The target is the alpha subunit of integration host factor, a bacterial protein that bends DNA. Its site for this binder, an antibody Fv, spans a helix, neighboring strands and nearby loops.

Target sequence: METLLEIIKSTLESGDDVLVSGFGKFCVKHKWARKGRNPATGESAILPARRVVTFKCSGQLRAKVNGSKS

Starting binder: VH: EVQLVESGGGVVQPGGSLRLSCAASGFTFSLNAMHWVRQAPGKGLEWVSVISKGGTSTYYADSVKGRFSISRDDSKNSLYLQMNSLRTEDTALYYCAKAHLLFDVITGHSSEAMGVWGQGTTVTVSS VL: QSVLTQPPSASGTPGQRVTISCSGSSSNLGSYAANWYQQLPGTAPKLLIYSNNERFSGVPDRFSGSKSGTSASLAISGLQSEDEADYYCAAKENDTGWVFGGGTKLTVL

The two are predicted to dock like this:
């Protein structure tokens, strides 16, 4: 279990995808730097670029969640 | 954001040499295989070469074997293509591309594609 | 000659469904996943489909892919004028090489 989780983590660290067949896909998405406010001071700040992990449901999972007949 | 910027293209006579560079940012360069792909004017895509992460394995299309050498410098986030003994048929727009992998935890299989591409650098070989 | 064979052209009208075929052999599509790339005029190629049928990030749901045996297919539903481009299939060949199809120029009428 821990070895599988490390493979998943290292795959996503590379910017690559992890598929769970019949369930969904984990991907890495890039967020650009953008303007924001420093919450402590209220002053303008640049929010730095970052990467986030996203998940997209498979069609099978989407159908189950929306109540398809068994 | 993943960015790839090629440079080093130019005009050279047959038999000459050029060294292409590709500057990478927005991903962990050292963990990714990298490709060169070329496109002659008005023609389709032709794969040229790949280098593995860590630089331990290199592979080439038959059309360039023995003349081209792919390399990487992970400390500079840079990919290179040394092109020697250039021929007129090497005239093309040369792209670098980052490998993109999919690992399926259910089957244990992986698959590969060329995920993000640069805009290319032009090489012209003419006498 | 291209190792992967594509029709040189295809066409459709806005809103229609168009398919682009790709024919290979056991050493490429028979053993390795199909990938599809879109090249808009004057731009670099972009990955559309990888692992036979998975859409790359940012690719609309109207693009889909499939593979059966040594053949692959790209389908575009709800065809739009901005889909006018060249489309390339690709796959690994043996453990070390990659091959592209000759490309298909899609015209939206």

Binder residues carry H: for the heavy chain or L: for the light chain, and target residues have no prefix. Numbering is sequential along each chain, not by an antibody scheme. All structures and binding effects here come from computation, not experiment.

The target's helix presents hydrophobic L4, I7 and I8, followed by an acidic stretch containing E13, D16 and D17. The binder's CDR-H3 loop pairs its backbone with D17 and L19, while the light chain reaches K25. The starting design is the first lead.

Is H:N32->Q + H:K98->S + L:E54->Y worth synthesizing for tighter binding?

Result: No, it is predicted to bind worse. H:Q32 keeps the hydrogen bond to the S14 backbone, but H:S98 loses the salt bridge to D16, and L:Y54 trades the salt bridge to K25 for packing. Lost charge pairing is a likely cause, though the mutations are not tested separately.

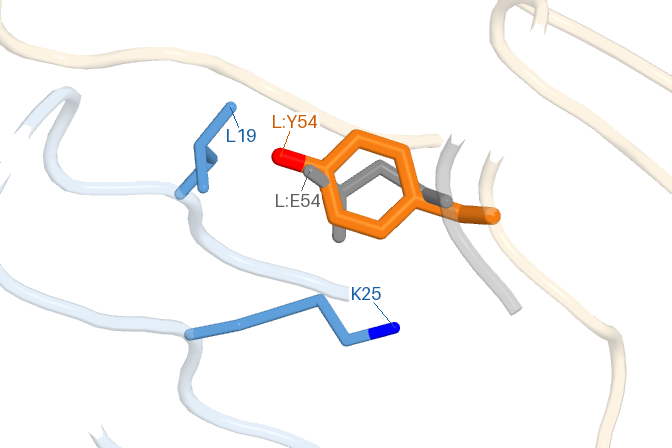
L:E54->Y beside L19 and K25, with the old side chain gray, the new one orange and target residues blue. Each close-up shows one of several predicted models, with close polar atoms joined by dashes; a bond that most other predictions lack is treated as absent in the text.

If H:H100->Y were made, would binding suffer?

Result: Yes, predicted binding suffers. Tyrosine keeps histidine's hydrogen bond and packing with D17 but gives up contact with D16. The H:K98 salt bridge, the H:N32 hydrogen bond and the H:L31 contact with E13 also disappear, suggesting that the larger ring displaces its neighbors.

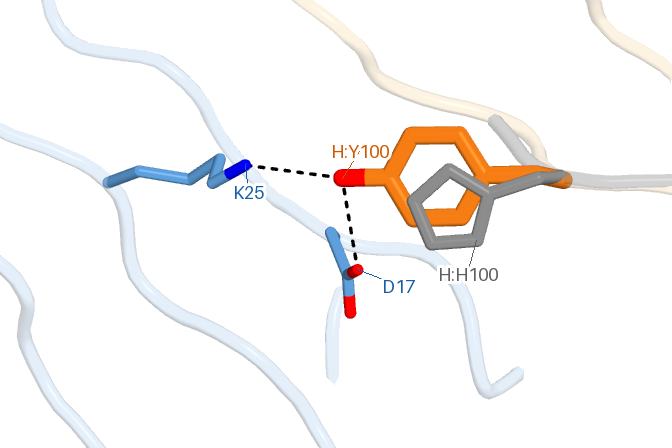
H:H100->Y near D17 and K25, with the old binder laid onto the new pose.

What happens to affinity when H:L101->I is introduced?

Result: Predicted affinity holds steady, and the current lead stays. Both residues rest against D16 and hydrogen-bond to D16 and D17 through their backbone, which probably explains why exchanging these isomers matters little.

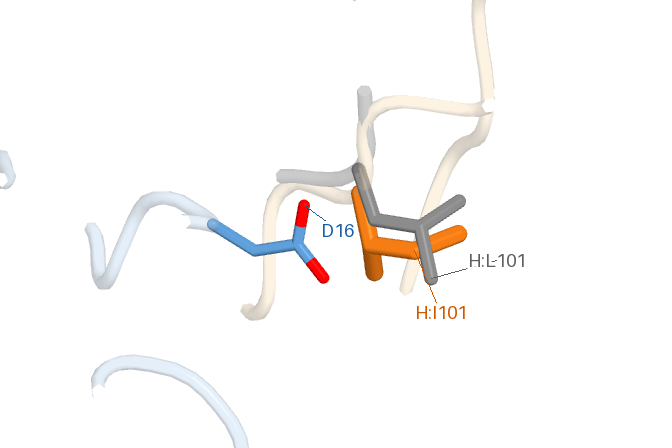
H:L101->I beside D16.

Weaker or stronger: the binder with H:L31->V + H:F103->L + L:Y50->L?

Result: Weaker, by prediction. H:V31 reaches S14 but no longer E13. H:L103 keeps the backbone pairing but loses the ring's packing against L4 and I7, and L:L50 lacks tyrosine's hydrogen bonds to D17 and K25. Any of these smaller side chains could contribute.

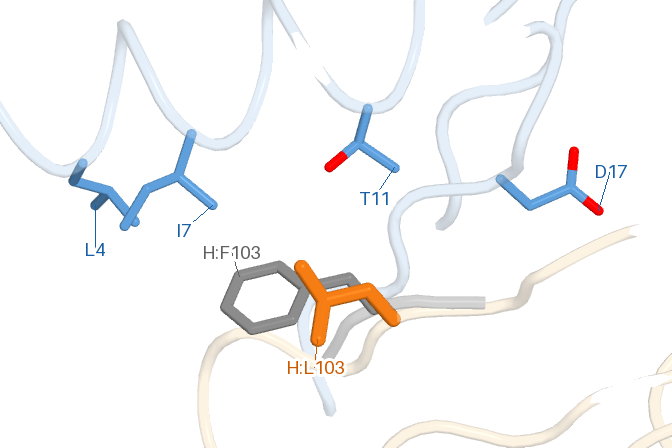
H:F103->L with L4, I7, T11 and D17.

If the goal is tighter binding, is H:T28->P worth making?

Result: Yes, likely so, as predicted binding improves. Threonine in this CDR-H1 position only grazes E13 and R51, whereas proline settles against S14 and R51. Its ring may also stiffen the loop. This candidate becomes the current lead.

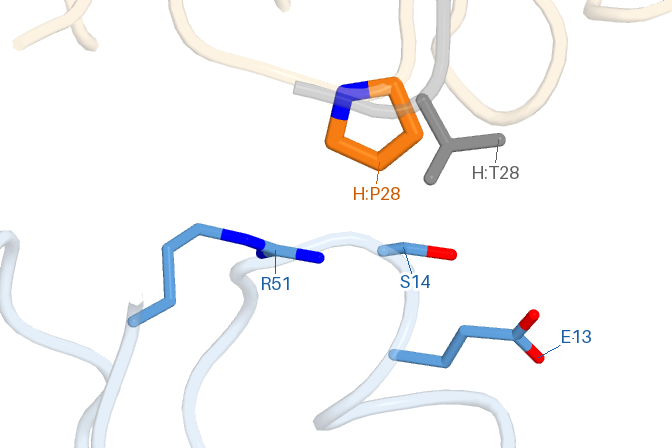
H:T28->P with E13, S14 and R51.

Would binding suffer with H:L102->D + H:F103->K?

Result: Yes, predicted binding suffers badly. In the current lead, H:L102 lies against D17 and L19, and H:F103 against L4 and I7. The candidate cannot be placed reliably, so its contacts are unknown. An acid beside D17 and a charge on the hydrophobic helix face are both plausible liabilities.

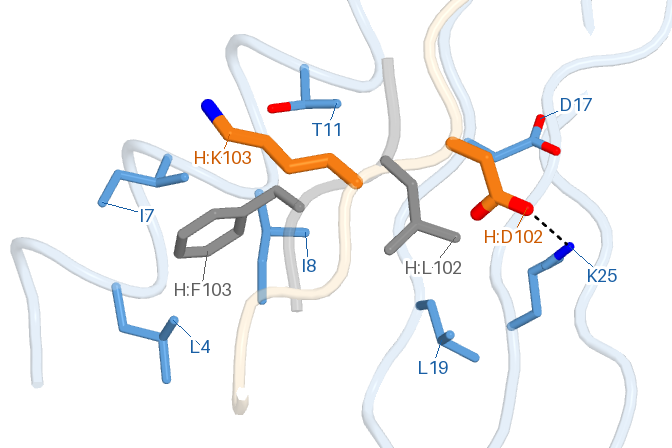
H:L102->D + H:F103->K with L4, I7, I8, T11, D17, L19 and K25.

How does affinity respond to H:F103->L + L:Y50->E?

Result: Computed affinity falls. Leucine again loses the packing with L4 and I7. In the light-chain framework, glutamate removes the hydrogen bonds to D17 and K25 and brings negative charge near D17. Poorer packing and repulsion may share the blame.

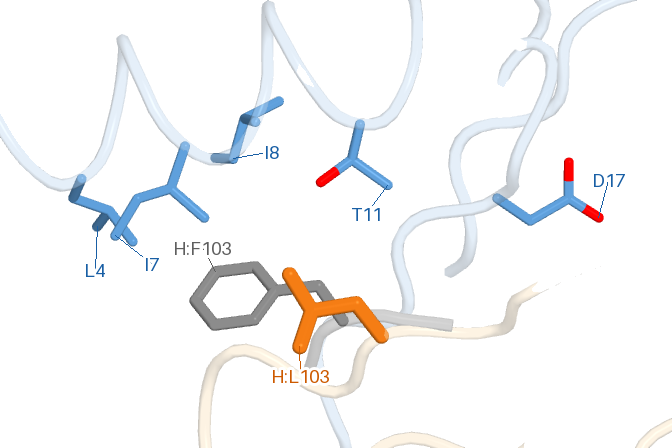
H:F103->L with L4, I7, I8, T11 and D17.

Is the binder weaker or stronger with H:P28->H + H:H100->Y?

Result: It is predicted to be far weaker. The mutations replace the proline against S14 and R51 and the histidine against D16 and D17, and no trustworthy pose shows what happens instead. H:H100->Y is already unfavorable alone, and losing the proline may compound that.

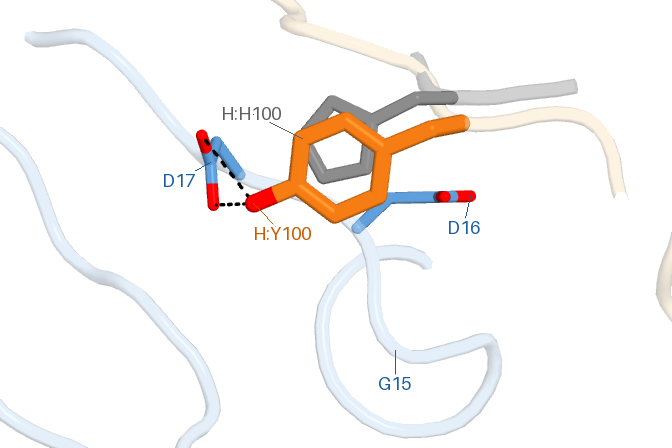
H:H100->Y with G15, D16 and D17.

Does H:I106->E + H:S110->F merit synthesis for tighter binding?

Result: Yes, it is expected to bind better. Within CDR-H3, H:E106 keeps contact with S21 but leaves V20, while H:F110 reaches I7, where serine had no lasting contact. H:F103 also gains I8, although H:D104 loses its contacts with L19 and S21. Better coverage of the helix may outweigh the losses, but neither mutation is isolated. Both enter the current lead.

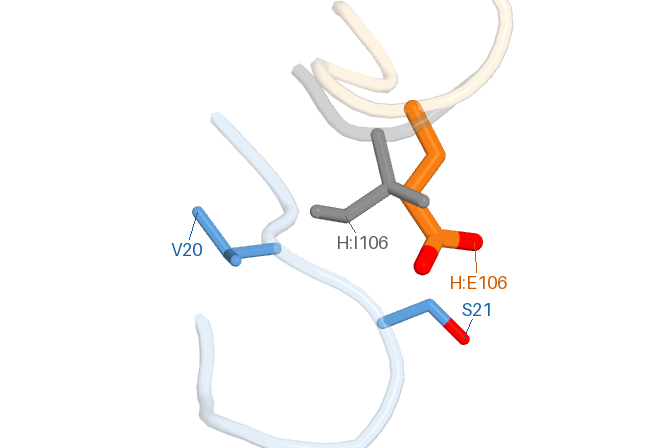
H:I106->E beside V20 and S21.

If H:L102->Y + H:F103->M + L:R55->G were made, would binding suffer?

Result: Yes, the predicted loss is large. The original heavy-chain residues cover D17, L19 and the helix face, while L:R55 in CDR-L2 bonds to K25 through its backbone. Removing that arginine's charge near K56 might seem helpful, but the candidate has no dependable pose, so contacts cannot identify the cause.

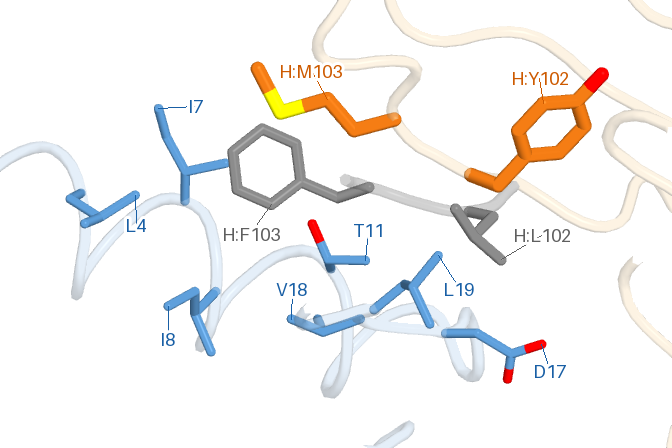
H:L102->Y + H:F103->M laid onto the earlier design's pose, with L4, I7, I8, T11, D17, V18 and L19.

What happens to affinity with H:F103->H?

Result: Predicted affinity falls sharply. Histidine preserves the backbone pairing and touches I7, but loses L4 and I8. H:V105 also comes away from I8, and H:F110 from I7. A smaller, more polar ring seems unable to hold this hydrophobic cluster together.

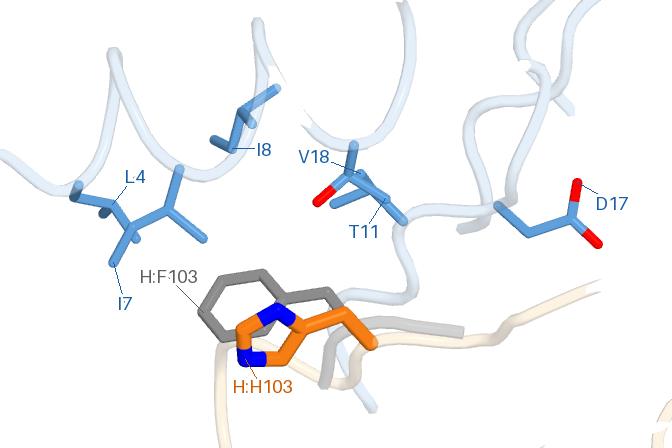
H:F103->H with L4, I7, I8, T11, D17 and V18.

Weaker or stronger: the binder with L:Y50->W?

Result: Weaker, as modelled. Tryptophan leans on D17 without reproducing tyrosine's hydrogen bonds to D17 and K25, and the salt bridge from L:E54 to K25 is lost. Along with the leucine and glutamate candidates, this suggests that the tyrosine hydroxyl matters more than bulk.

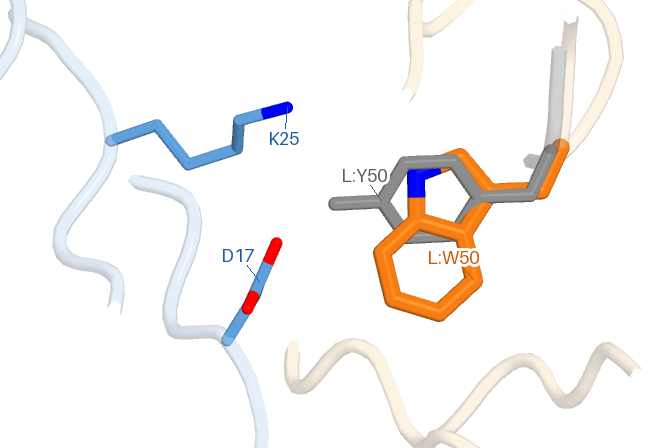
L:Y50->W beside D17 and K25.

Is H:F103->K worth synthesizing if the goal is tighter binding?

Result: No, it is predicted to bind far worse. Lysine touches T11 in place of L4, I7 and I8, and again H:V105 loses I8 and H:F110 loses I7. The backbone bonds survive, so the penalty probably comes from replacing a hydrophobic ring with a flexible, charged chain.

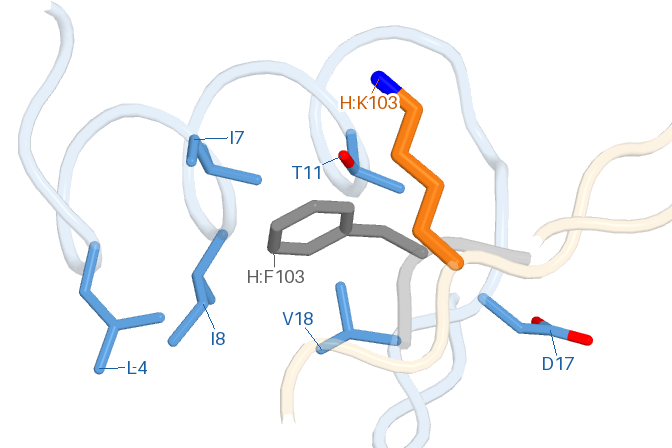
H:F103->K with L4, I7, I8, T11, D17 and V18.

Would binding suffer with H:P28->R + H:A99->N + H:L101->R?

Result: No, predicted binding actually improves. H:R28 exchanges proline's packing for a salt bridge to E13, despite lying near positive R51. H:R101 keeps leucine's contacts and adds a salt bridge to D16, while H:N99, like alanine, only brushes D16. Elsewhere, H:F110 gains T11. Matching the acidic stretch is a plausible explanation, though no single mutation can be credited. All three join the current lead.

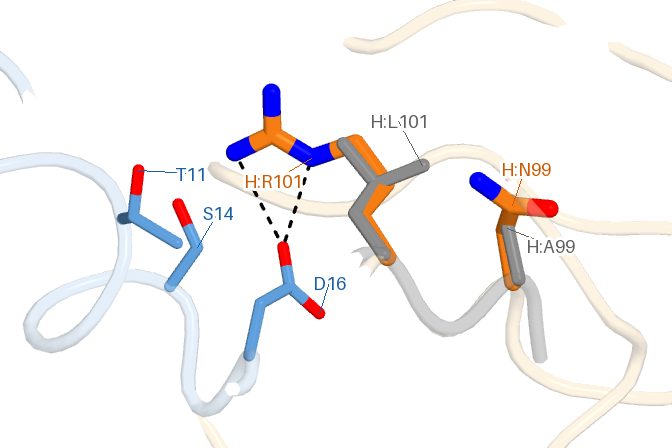
H:A99->N + H:L101->R with T11, S14 and D16.

What does H:F27->S + H:L31->R do to affinity?

Result: Computed affinity stays about level, so the current lead is kept. H:S27 gives up a marginal contact with R51. H:R31 retains the packing against E13 and S14 and adds a salt bridge to E13, but H:K98 loses its bridge to D16. The gain and loss may cancel.

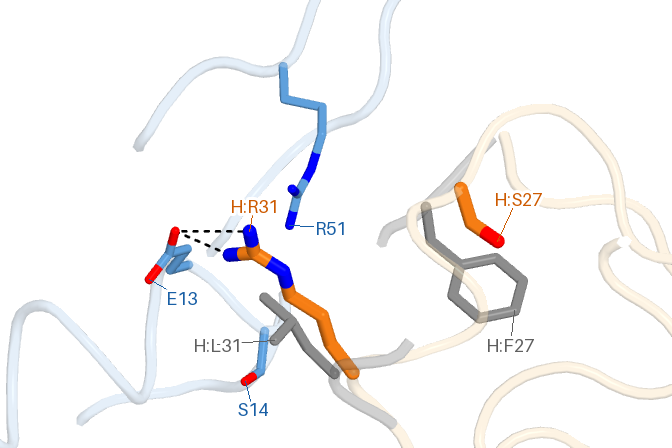
H:F27->S + H:L31->R with E13, S14 and R51.

The best design overall carries H:T28->R + H:A99->N + H:L101->R + H:I106->E + H:S110->F. It is predicted to bind far better than the start, and its interface is modelled with confidence.

Final binder: VH: EVQLVESGGGVVQPGGSLRLSCAASGFRFSLNAMHWVRQAPGKGLEWVSVISKGGTSTYYADSVKGRFSISRDDSKNSLYLQMNSLRTEDTALYYCAKNHRLFDVETGHFSEAMGVWGQGTTVTVSS VL: QSVLTQPPSASGTPGQRVTISCSGSSSNLGSYAANWYQQLPGTAPKLLIYSNNERFSGVPDRFSGSKSGTSASLAISGLQSEDEADYYCAAKENDTGWVFGGGTKLTVL

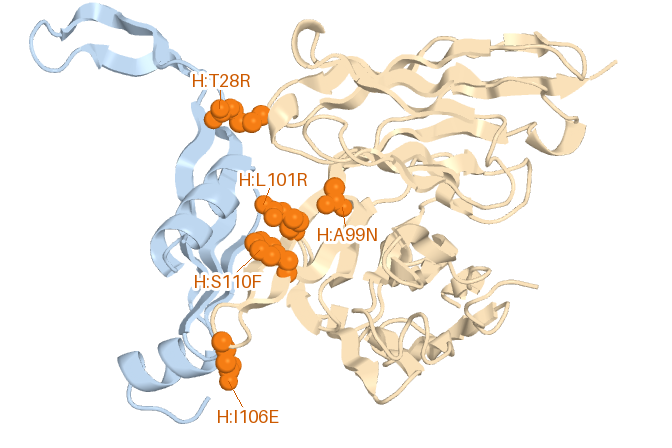
The final complex, with the target pale blue, the binder pale orange and side chains that differ from the start as orange spheres.

The predictions favor a CDR-H3 that pairs its backbone with D17 and L19 through H:101, H:103 and H:105, and covers L4, I7 and I8 with hydrophobic side chains. H:F103 is central, supported by H:V105 and H:F110, with H:L102 lying along the strand. Every candidate that replaces H:F103 fares worse, and histidine or lysine alone causes a large predicted loss.

Around the acidic stretch, the predictions favor positive charges and well-placed hydrogen bonds: H:R28 facing E13, H:K98 and H:R101 facing D16, and H:H100 facing D17. On the light chain, they favor L:Y50 linking D17 and K25, with acidic L:E54 beside K25. They argue against polar or smaller side chains at H:103, tyrosine at H:100, replacing L:Y50, and probably acids near D17. An added salt bridge is expected to bring little if an existing one is lost along the way.